A methionine, set between a tyrosine and a tryptophan on one strand, marks the site where a helical minibinder of 85 residues meets its target, phenolic acid decarboxylase subunit D. The site spans several strands and a C-terminal tail rich in valine and proline. All structures and outcomes here are computed predictions, untested by experiment.

Target sequence: MICPRCTHETVDTVTTSLVPGVWDVLQCVRCLYMWRTTEPDRRTRREAYPVEFRLTRADIDNAPEVPVVPPLVTG

Starting binder: GLPISEEMKKIFRKTSDEIKKKQKEEGLSPEETVEMMVRELVKIFSQMYPEYDAADIEKAIVKLFKEEMGSVKPLLFMFPDVIYQ

Predicted structure:
């Protein structure tokens, strides 16, 4: 199994359906893309994943810095 | 899509507090902190709302970041397809 977004081969299981065998939520360990196994092919299969959202290794390495998580505006 | 409920807001706030405490205790980077928070929320909401796909849950998380934290910029590296559509 490969990541639909960046083609990395290592995918982690985030959680699974309570009823066995119905669905899994998976995450690519490289680009952090998450999908559910029952989603349409455009989200789950590399060949159907939209070209404009595909990530190369360079895209991941050159990703802009993530700002610090802001405080909650409530409270 | 998955509408935002008061229960989801409470879970978001609780998760934010727990993750920020862990960030301080373990010295997490901003990327690690956001990833951990989003992963936990996806895990919780996937179980609470099994009829919704990960894309719908991710859109709800984007709305929660906007409403509860005032910014979606921390999410850009994880959800560009959800944010920039």
């Amino acid at each position: 199994m490969i990541c639909p977004r960046c083609t990395h081969e290592t995918v982690d299981t985030v959680t699974t359906s309570l009823v066995p065998g119905v669905w899994d939520v998976l995450q690519c360990v490289r680009c952090l893309y998450m999908w559910r196994t029952t989603e349409p092919d455009r989200r789950t299969r590399r060949e159907a994943y939209p070209v404009e959202f595909r990530l190369t290794r360079a895209d991941i390495d050159n990703a802009p810095e993530v700002p610090v998580v802001p405080p909650l505006v409530t409270g | 899509g998955l509408p935002i409920s008061e229960e989801m807001k409470k879970i978001f706030r609780k998760t934010s507090d727990e993750i920020k405490k862990k960030q301080k205790e373990e010295g997490l980077s901003p990327e690690e902190t956001v990833e951990m928070m989003v992963r936990e929320l996806v895990k919780i909401f996937s179980q609470m709302y099994p009829e919704y796909d990960a894309a719908d849950i991710e859109k709800a998380i984007v709305k929660l970041f906007k409403e509860e934290m005032g910014s979606v910029k921390p999410l850009l590296f994880m959800f560009p397809d959800v944010i920039y559509q």

Each round mutates the parent sequence, the best design so far. Residues belong to the binder unless marked as the target's.

## Round 1: P74A

P74A replaces a helix 4 proline that rests against target P67. Once it is adopted, the binder is predicted to bind far more loosely. No reliable complex emerges, but the rigid ring may be needed to shape this helix and fit the tail.

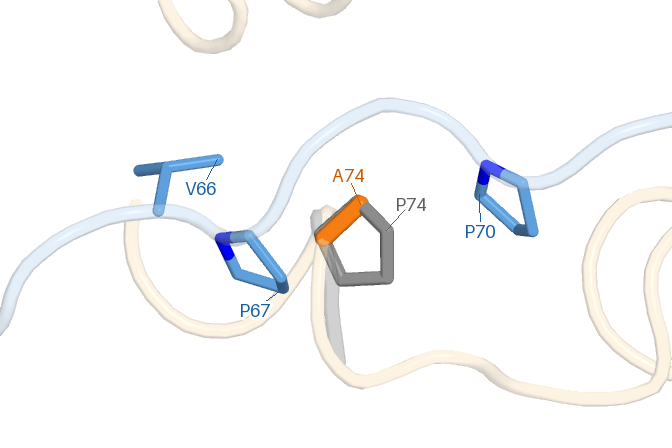
P74A overlaid on the parent pose near target V66, P67 and P70, with the old side chain gray, the new one orange and target residues blue. Here and below, any dashes link polar atoms that lie close in one sampled model; only those that persist from model to model count as bonds in the text.

## Round 2: R39H, M78D

In helix 2, R39 forms a salt bridge with target D12, hydrogen-bonds to target T13 and Q27, and touches target V14. M78 in helix 4 contacts target R5 and L32. In terms of predicted binding, the pair is a large step backward, and the variant cannot be placed with confidence. Histidine probably lacks arginine's reach and charge, while aspartate puts a charge beside a leucine; either could be responsible.

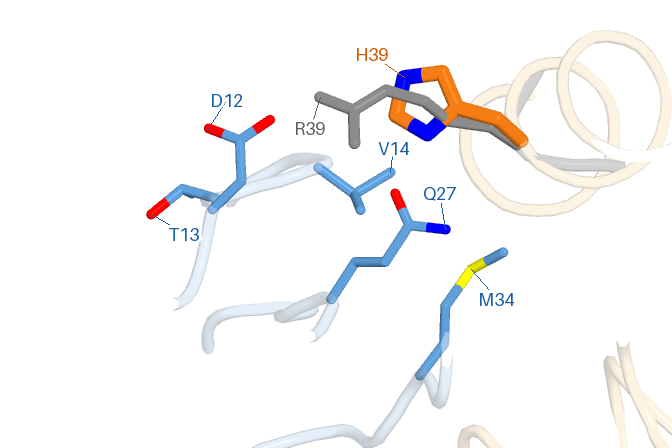
R39H overlaid on the parent pose near target D12, T13, V14 and Q27.

## Round 3: E31R, Q47I, E58F, E68T

In helix 2, E31 touches target V66 and Q47 hydrogen-bonds to target T15 and T16. In helix 3, E58 pairs with target R43 and E68 bonds backbone to backbone with target V73. For this variant, modelled binding deteriorates. R31 and T68 keep the old contacts, while I47 meets target L18 and F58 meets target M34 and R43. Trading polar bonds for nonpolar contact may be the cost, though no mutation is isolated.

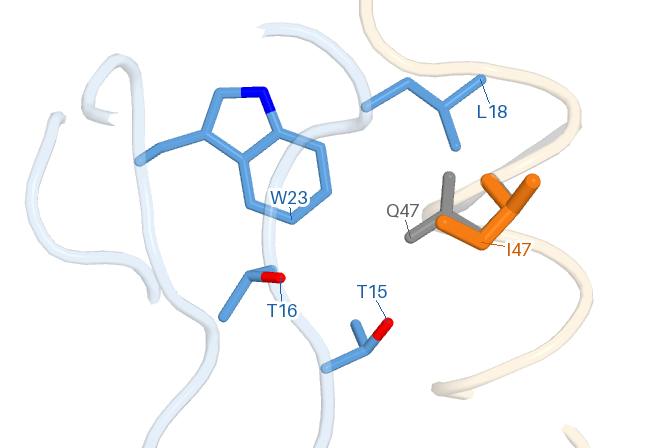
Q47I beside target T15, T16, L18 and W23.

## Round 4: F12L

F12 in helix 1 lies against target L72. Given F12L, predicted binding stays level, and the parent sequence is retained. L12 makes no lasting contact, suggesting that the aromatic ring contributes little.

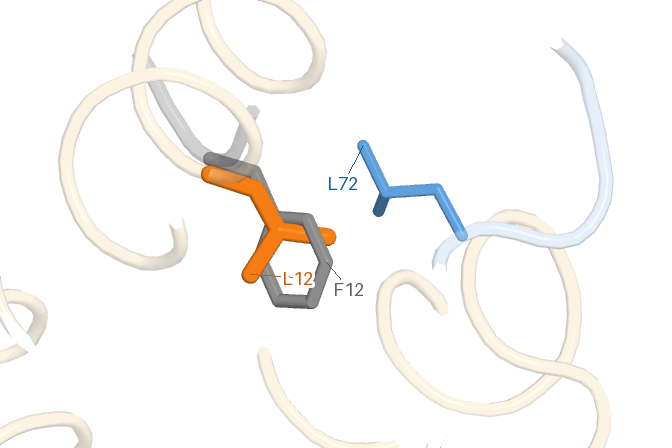
F12L beside target L72.

## Round 5: D17R, K20Q

In helix 1, D17 grazes target L72, while K20 touches target V69 and hydrogen-bonds to the backbone of target P70. The variant is predicted to associate more readily and becomes the parent sequence. R17 and Q20 only brush the tail, and Q85 gains contact with target F53. The local contacts do not explain the improvement.

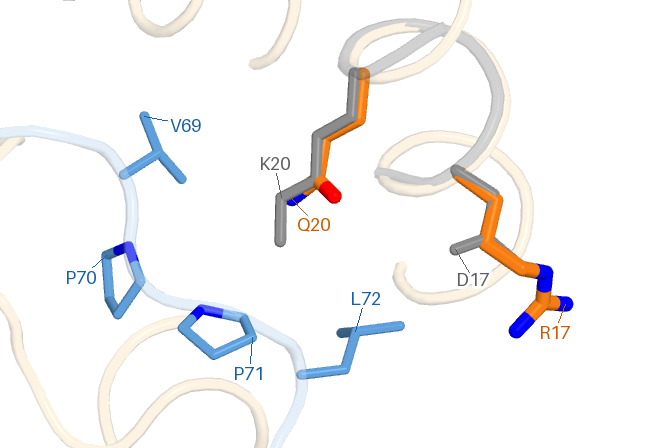
K20Q and D17R beside target V69, P70, P71 and L72.

## Round 6: K43D

K43 in helix 2 lightly touches target V14 and T15. Computed binding after K43D is far worse than that of the parent sequence, with no dependable pose. So little contact is at stake that charge reversal is a plausible cause, perhaps through repulsion from target D12 on the same strand.

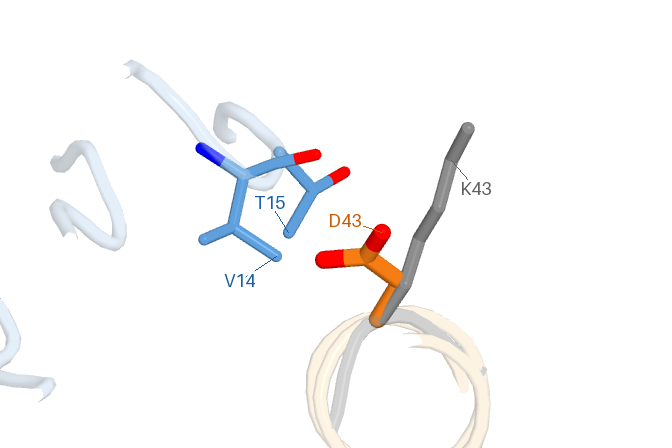
K43D overlaid on the parent pose near target V14 and T15.

## Round 7: E31D, D81E

E31 touches target V66, and D81 in helix 5 pairs with target R43 while contacting target Y49 and F53. With both mutations adopted, the binder is expected to bind more loosely. D31 keeps its contact, but E81 switches its salt bridge to target R5, and A55 loses target E39 and R43. Although both charges are conserved, the altered lengths may upset this polar network.

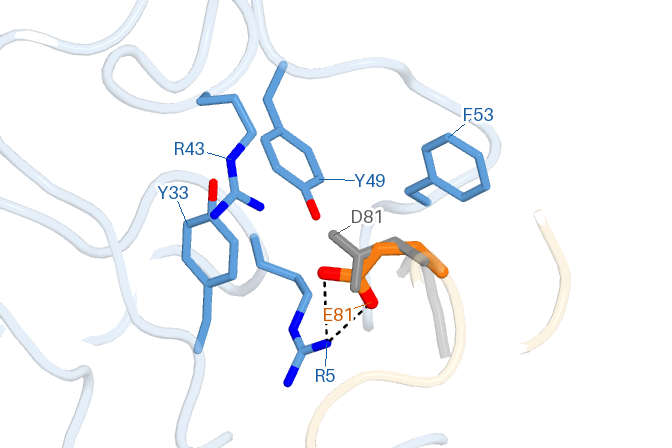
D81E beside target R5, R43, Y49 and F53.

## Round 8: E31M, A54P

E31 lies against target V66, and A54, at the start of helix 3, against target W35. In terms of modelled binding, the pair is a step backward. M31 keeps its contact and P54 adds target V25 and R36, but A55 loses its backbone hydrogen bond to target E39. Proline may displace the start of the helix, although its effect is not isolated.

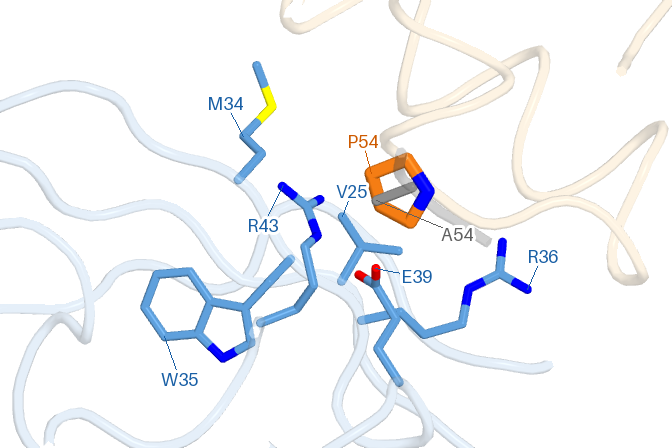
A54P beside target V25, W35, R36 and E39.

## Round 9: P30L, A54Y, M69N, F77L

P30 in helix 2 touches target V66 and V68, and A54 touches target W35. M69 in helix 3 meets target V69 and L72, and F77 in helix 4 meets target L32 and V66. For this variant, predicted binding deteriorates. L30 and Y54 broaden their contacts, but N69 only skims target P70, and L77 exchanges target V66 for a backbone bond to target R5. Lost packing along the tail may outweigh the additions.

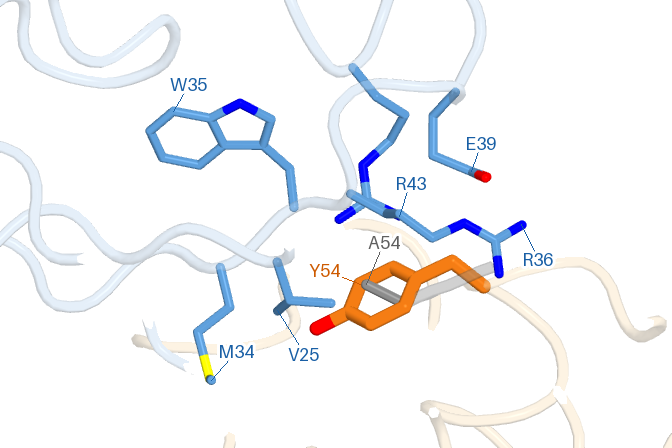
A54Y beside target V25, W35, R36, E39 and R43.

## Round 10: E67W, G70M

E67 in helix 3 and G70 in the following loop both graze target V73. Given these mutations, computed binding drops. W67 finds no stable partner, M70 brushes target V69, and F12 and R13 lose target L72. The added bulk may shift the tail away from helix 1.

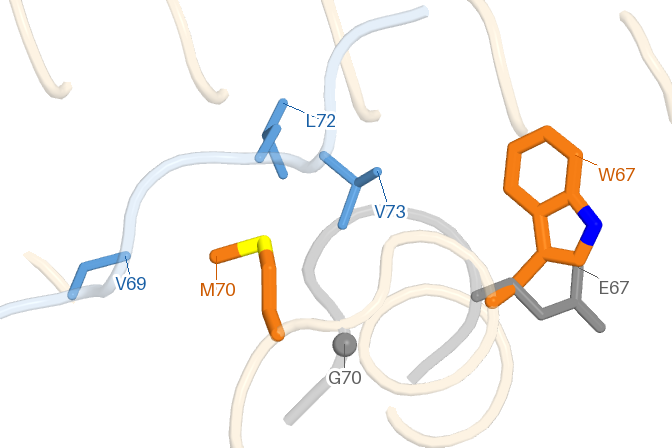
G70M and E67W beside target V69, L72 and V73.

## Round 11: F77Y, M78I

F77 rests on target L32 and V66, and the M78 backbone hydrogen-bonds to target R5. The variant is predicted to associate far less readily, and its placement is uncertain. A hydroxyl in nonpolar surroundings or a β-branched side chain in helix 4 could each disturb the fit.

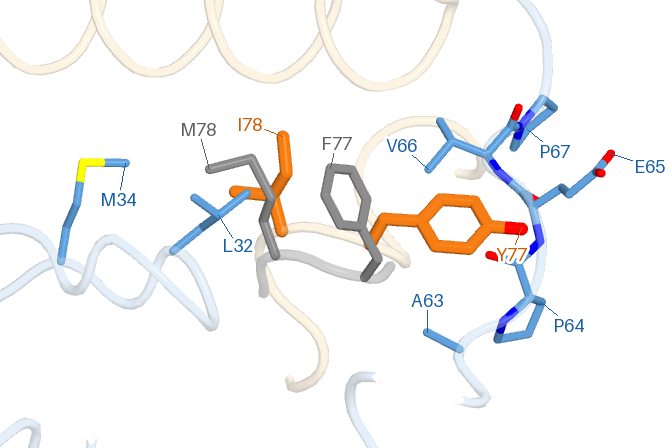
F77Y and M78I overlaid on the parent pose near target L32, M34, A63 and V66.

## Round 12: E58Q

E58 forms a salt bridge with target R43. Predicted binding after E58Q is better than that of the parent sequence, and the mutation is carried forward. Q58 instead hydrogen-bonds to the backbone of target M34. An amide can donate a hydrogen bond where a carboxylate cannot, which probably suits this strand.

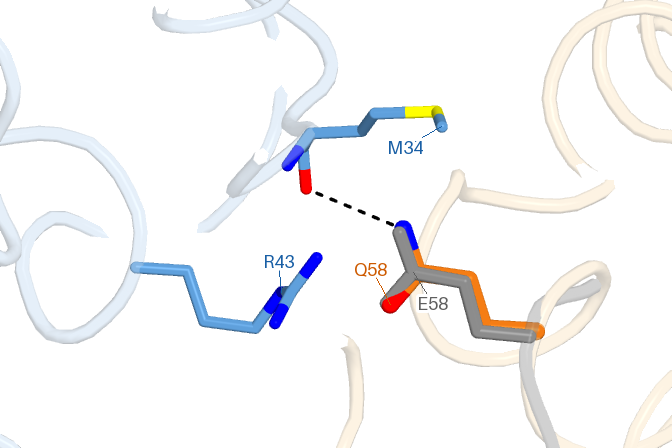
E58Q beside target M34 and R43.

## Round 13: A54S, F79M

A54 touches target W35 and R36, while the loop residue F79 has no consistent partner. Once these mutations are adopted, the binder is predicted to bind more tightly, and both are kept. S54 retains only target W35, M79 grazes target R5, and F77 regains target L32 and V66, lost in the previous round. Helix 4 may sit better, but neither mutation can be credited alone.

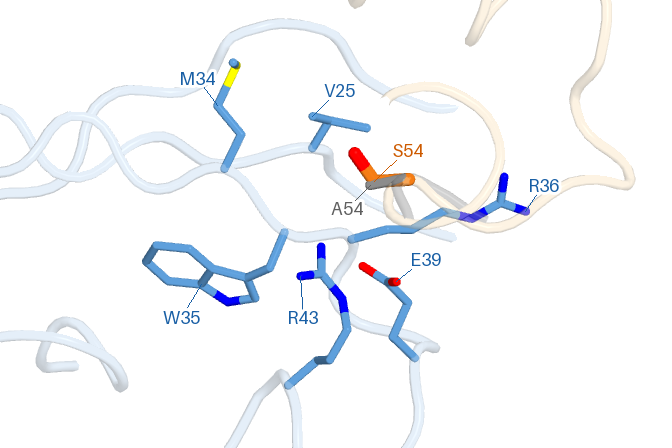
A54S beside target V25, W35 and R36.

## Round 14: K43E, A55I, G70Q, K73A

A55 in helix 3 bonds through its backbone to target E39 and touches target R43. The others make glancing contacts: K43 with target V14 and T15, G70 with target V73, and K73 in helix 4 with target P67. In terms of predicted binding, the set is a large step backward, leaving no trustworthy pose. The acid at position 43 echoes K43D, although the other mutations may contribute.

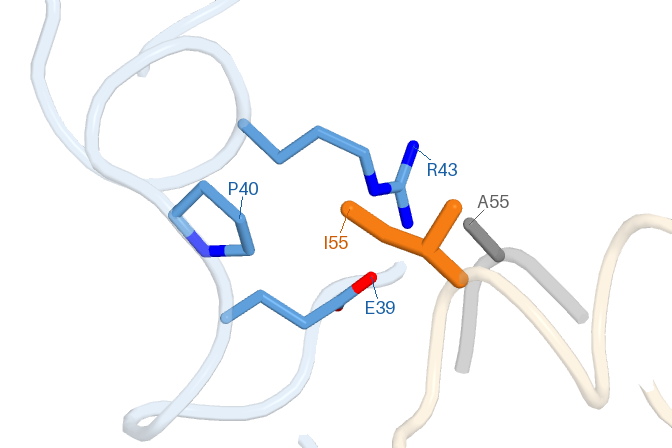
A55I overlaid on the parent pose near target E39, P40 and R43.

## Round 15: E31K, E35N, S54A, M69H

In helix 2, E31 touches target V66 and E35 contacts target Q27 and L32. S54 meets target W35, and M69 meets target V69 and L72. For this variant, modelled binding improves, and all four mutations enter the parent sequence.

K31 adds target L32, N35 preserves the old contacts, and the restored A54 regains target R36. H69 keeps methionine's packing while adding a hydrogen bond to the backbone of target P70, and Q20 and M37 engage target V69. A closer hold on the tail is a plausible reason, though the mutations' effects cannot be separated.

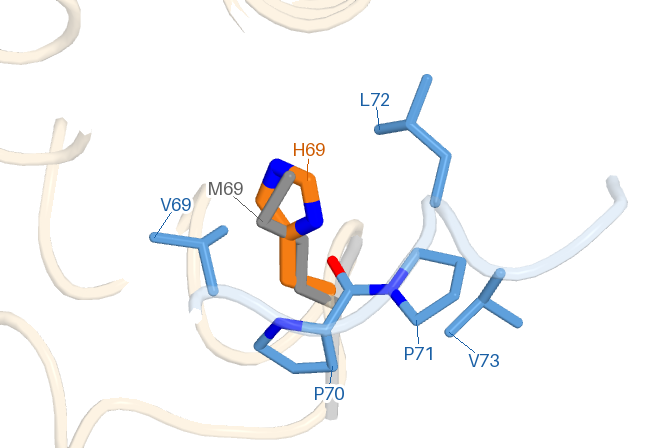
M69H beside target V69, P70 and L72.

## Round 16: V34I

V34 in helix 2 sits against target V69. Given V34I, computed binding stays level, and valine is retained. I34 makes the same contact, so the extra carbon appears tolerated without being useful.

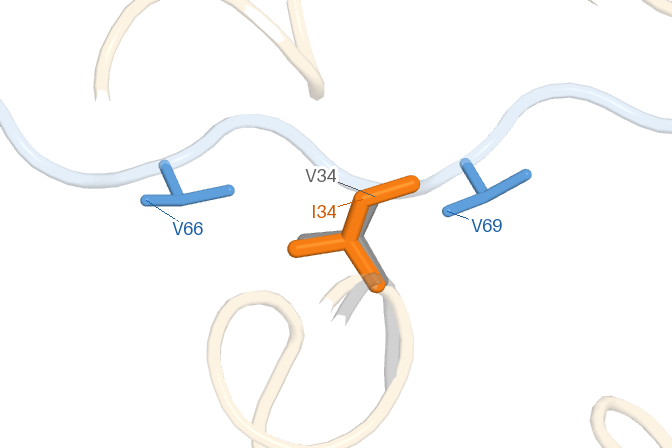
V34I beside target V66 and V69.

## Round 17: A54F, F65L, F77A, V82A

A54 touches target W35 and R36, F65 in helix 3 touches target V69, and V82 in helix 5 grazes target R43. F77 now nestles among target C31, L32, L55, I60 and A63. The variant is predicted to associate less readily. F54 gains contacts, but L65 and A77 only skim the tail and A82 has no steady partner. Vacating the hydrophobic pocket around F77 is a likely contributor.

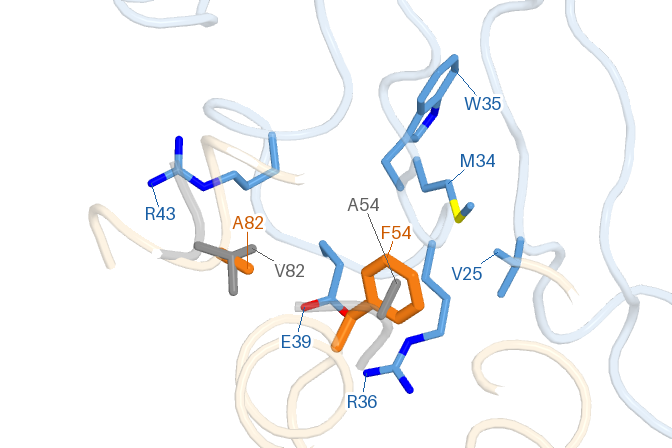
A54F and V82A beside target M34, W35, R36, E39 and R43.

## Round 18: S16D, Q20M, E68M, G70F

S16 in helix 1 touches target L72, and Q20 hydrogen-bonds to the backbone of target V69 and P70. E68 bonds to target V73, which G70 grazes. Predicted binding after these mutations is far worse. F70 reaches target L72, but the other three positions disengage, and M37, F65 and H69 lose target V69. The tail appears to be dislodged.

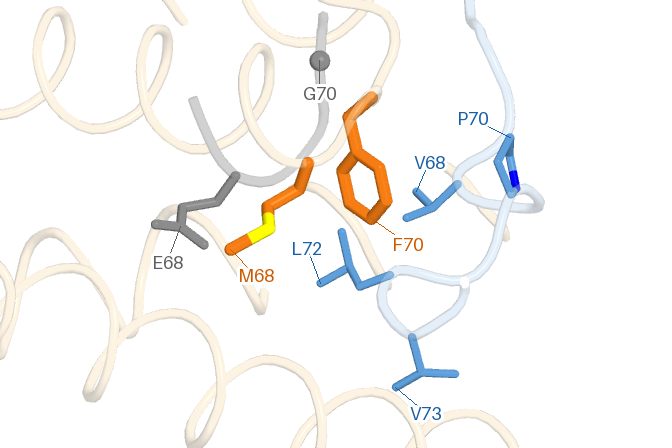
E68M and G70F beside target V68, P70, L72 and V73.

## Round 19: Q47A

Q47 hydrogen-bonds to target T15 and the backbone of target T16. With Q47A, the binder is expected to bind as before, and the parent sequence stands. A47 loses both bonds, which may be worth little more than the bonds to water that would replace them.

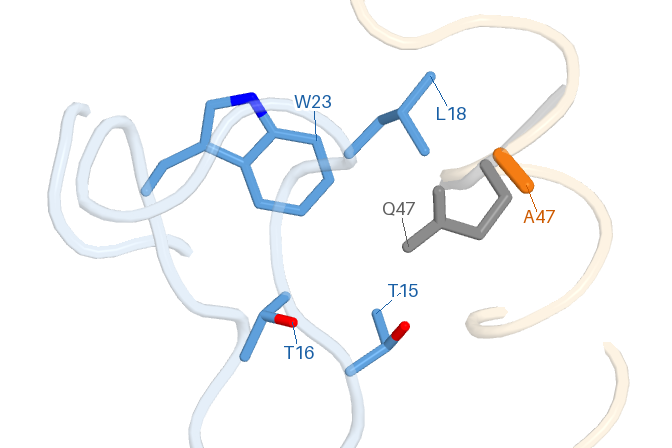
Q47A beside target T15, T16, L18 and W23.

## The resulting design

The best design is that of round 15, predicted to bind far better than the start. It carries D17R, K20Q, E31K, E35N, E58Q, M69H and F79M.

Final binder: GLPISEEMKKIFRKTSREIQKKQKEEGLSPKETVNMMVRELVKIFSQMYPEYDAADIQKAIVKLFKEEHGSVKPLLFMMPDVIYQ

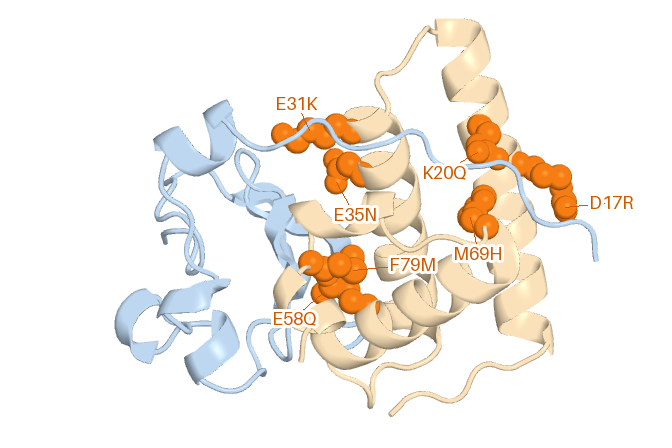
The final complex, with the target pale blue, the binder pale orange and side chains that differ from the start as orange spheres.

The predictions favor a binder that holds the target's tail through both nonpolar packing and hydrogen bonds to its backbone. V34, M37, F65, H69 and P74 surround target V69, while Q20, H69 and the E68 backbone supply the bonds. On the strands, they favor a neutral amide at position 58, facing the backbone of target M34. Combined mutations suggest, less directly, keeping arginine at 39 for target D12, phenylalanine at 77 for the hydrophobic pocket, aspartate at 81 for target R43, and a small residue at 54.

Positions 12, 34 and 47 tolerate leucine, isoleucine and alanine, respectively. The predictions disfavor replacing P74 with alanine, placing an acid at 43 and, less certainly, enlarging G70. Extra contact alone is a poor guide: proline, tyrosine and phenylalanine at 54 all touch more of the target, yet each appears in a variant predicted to bind more weakly.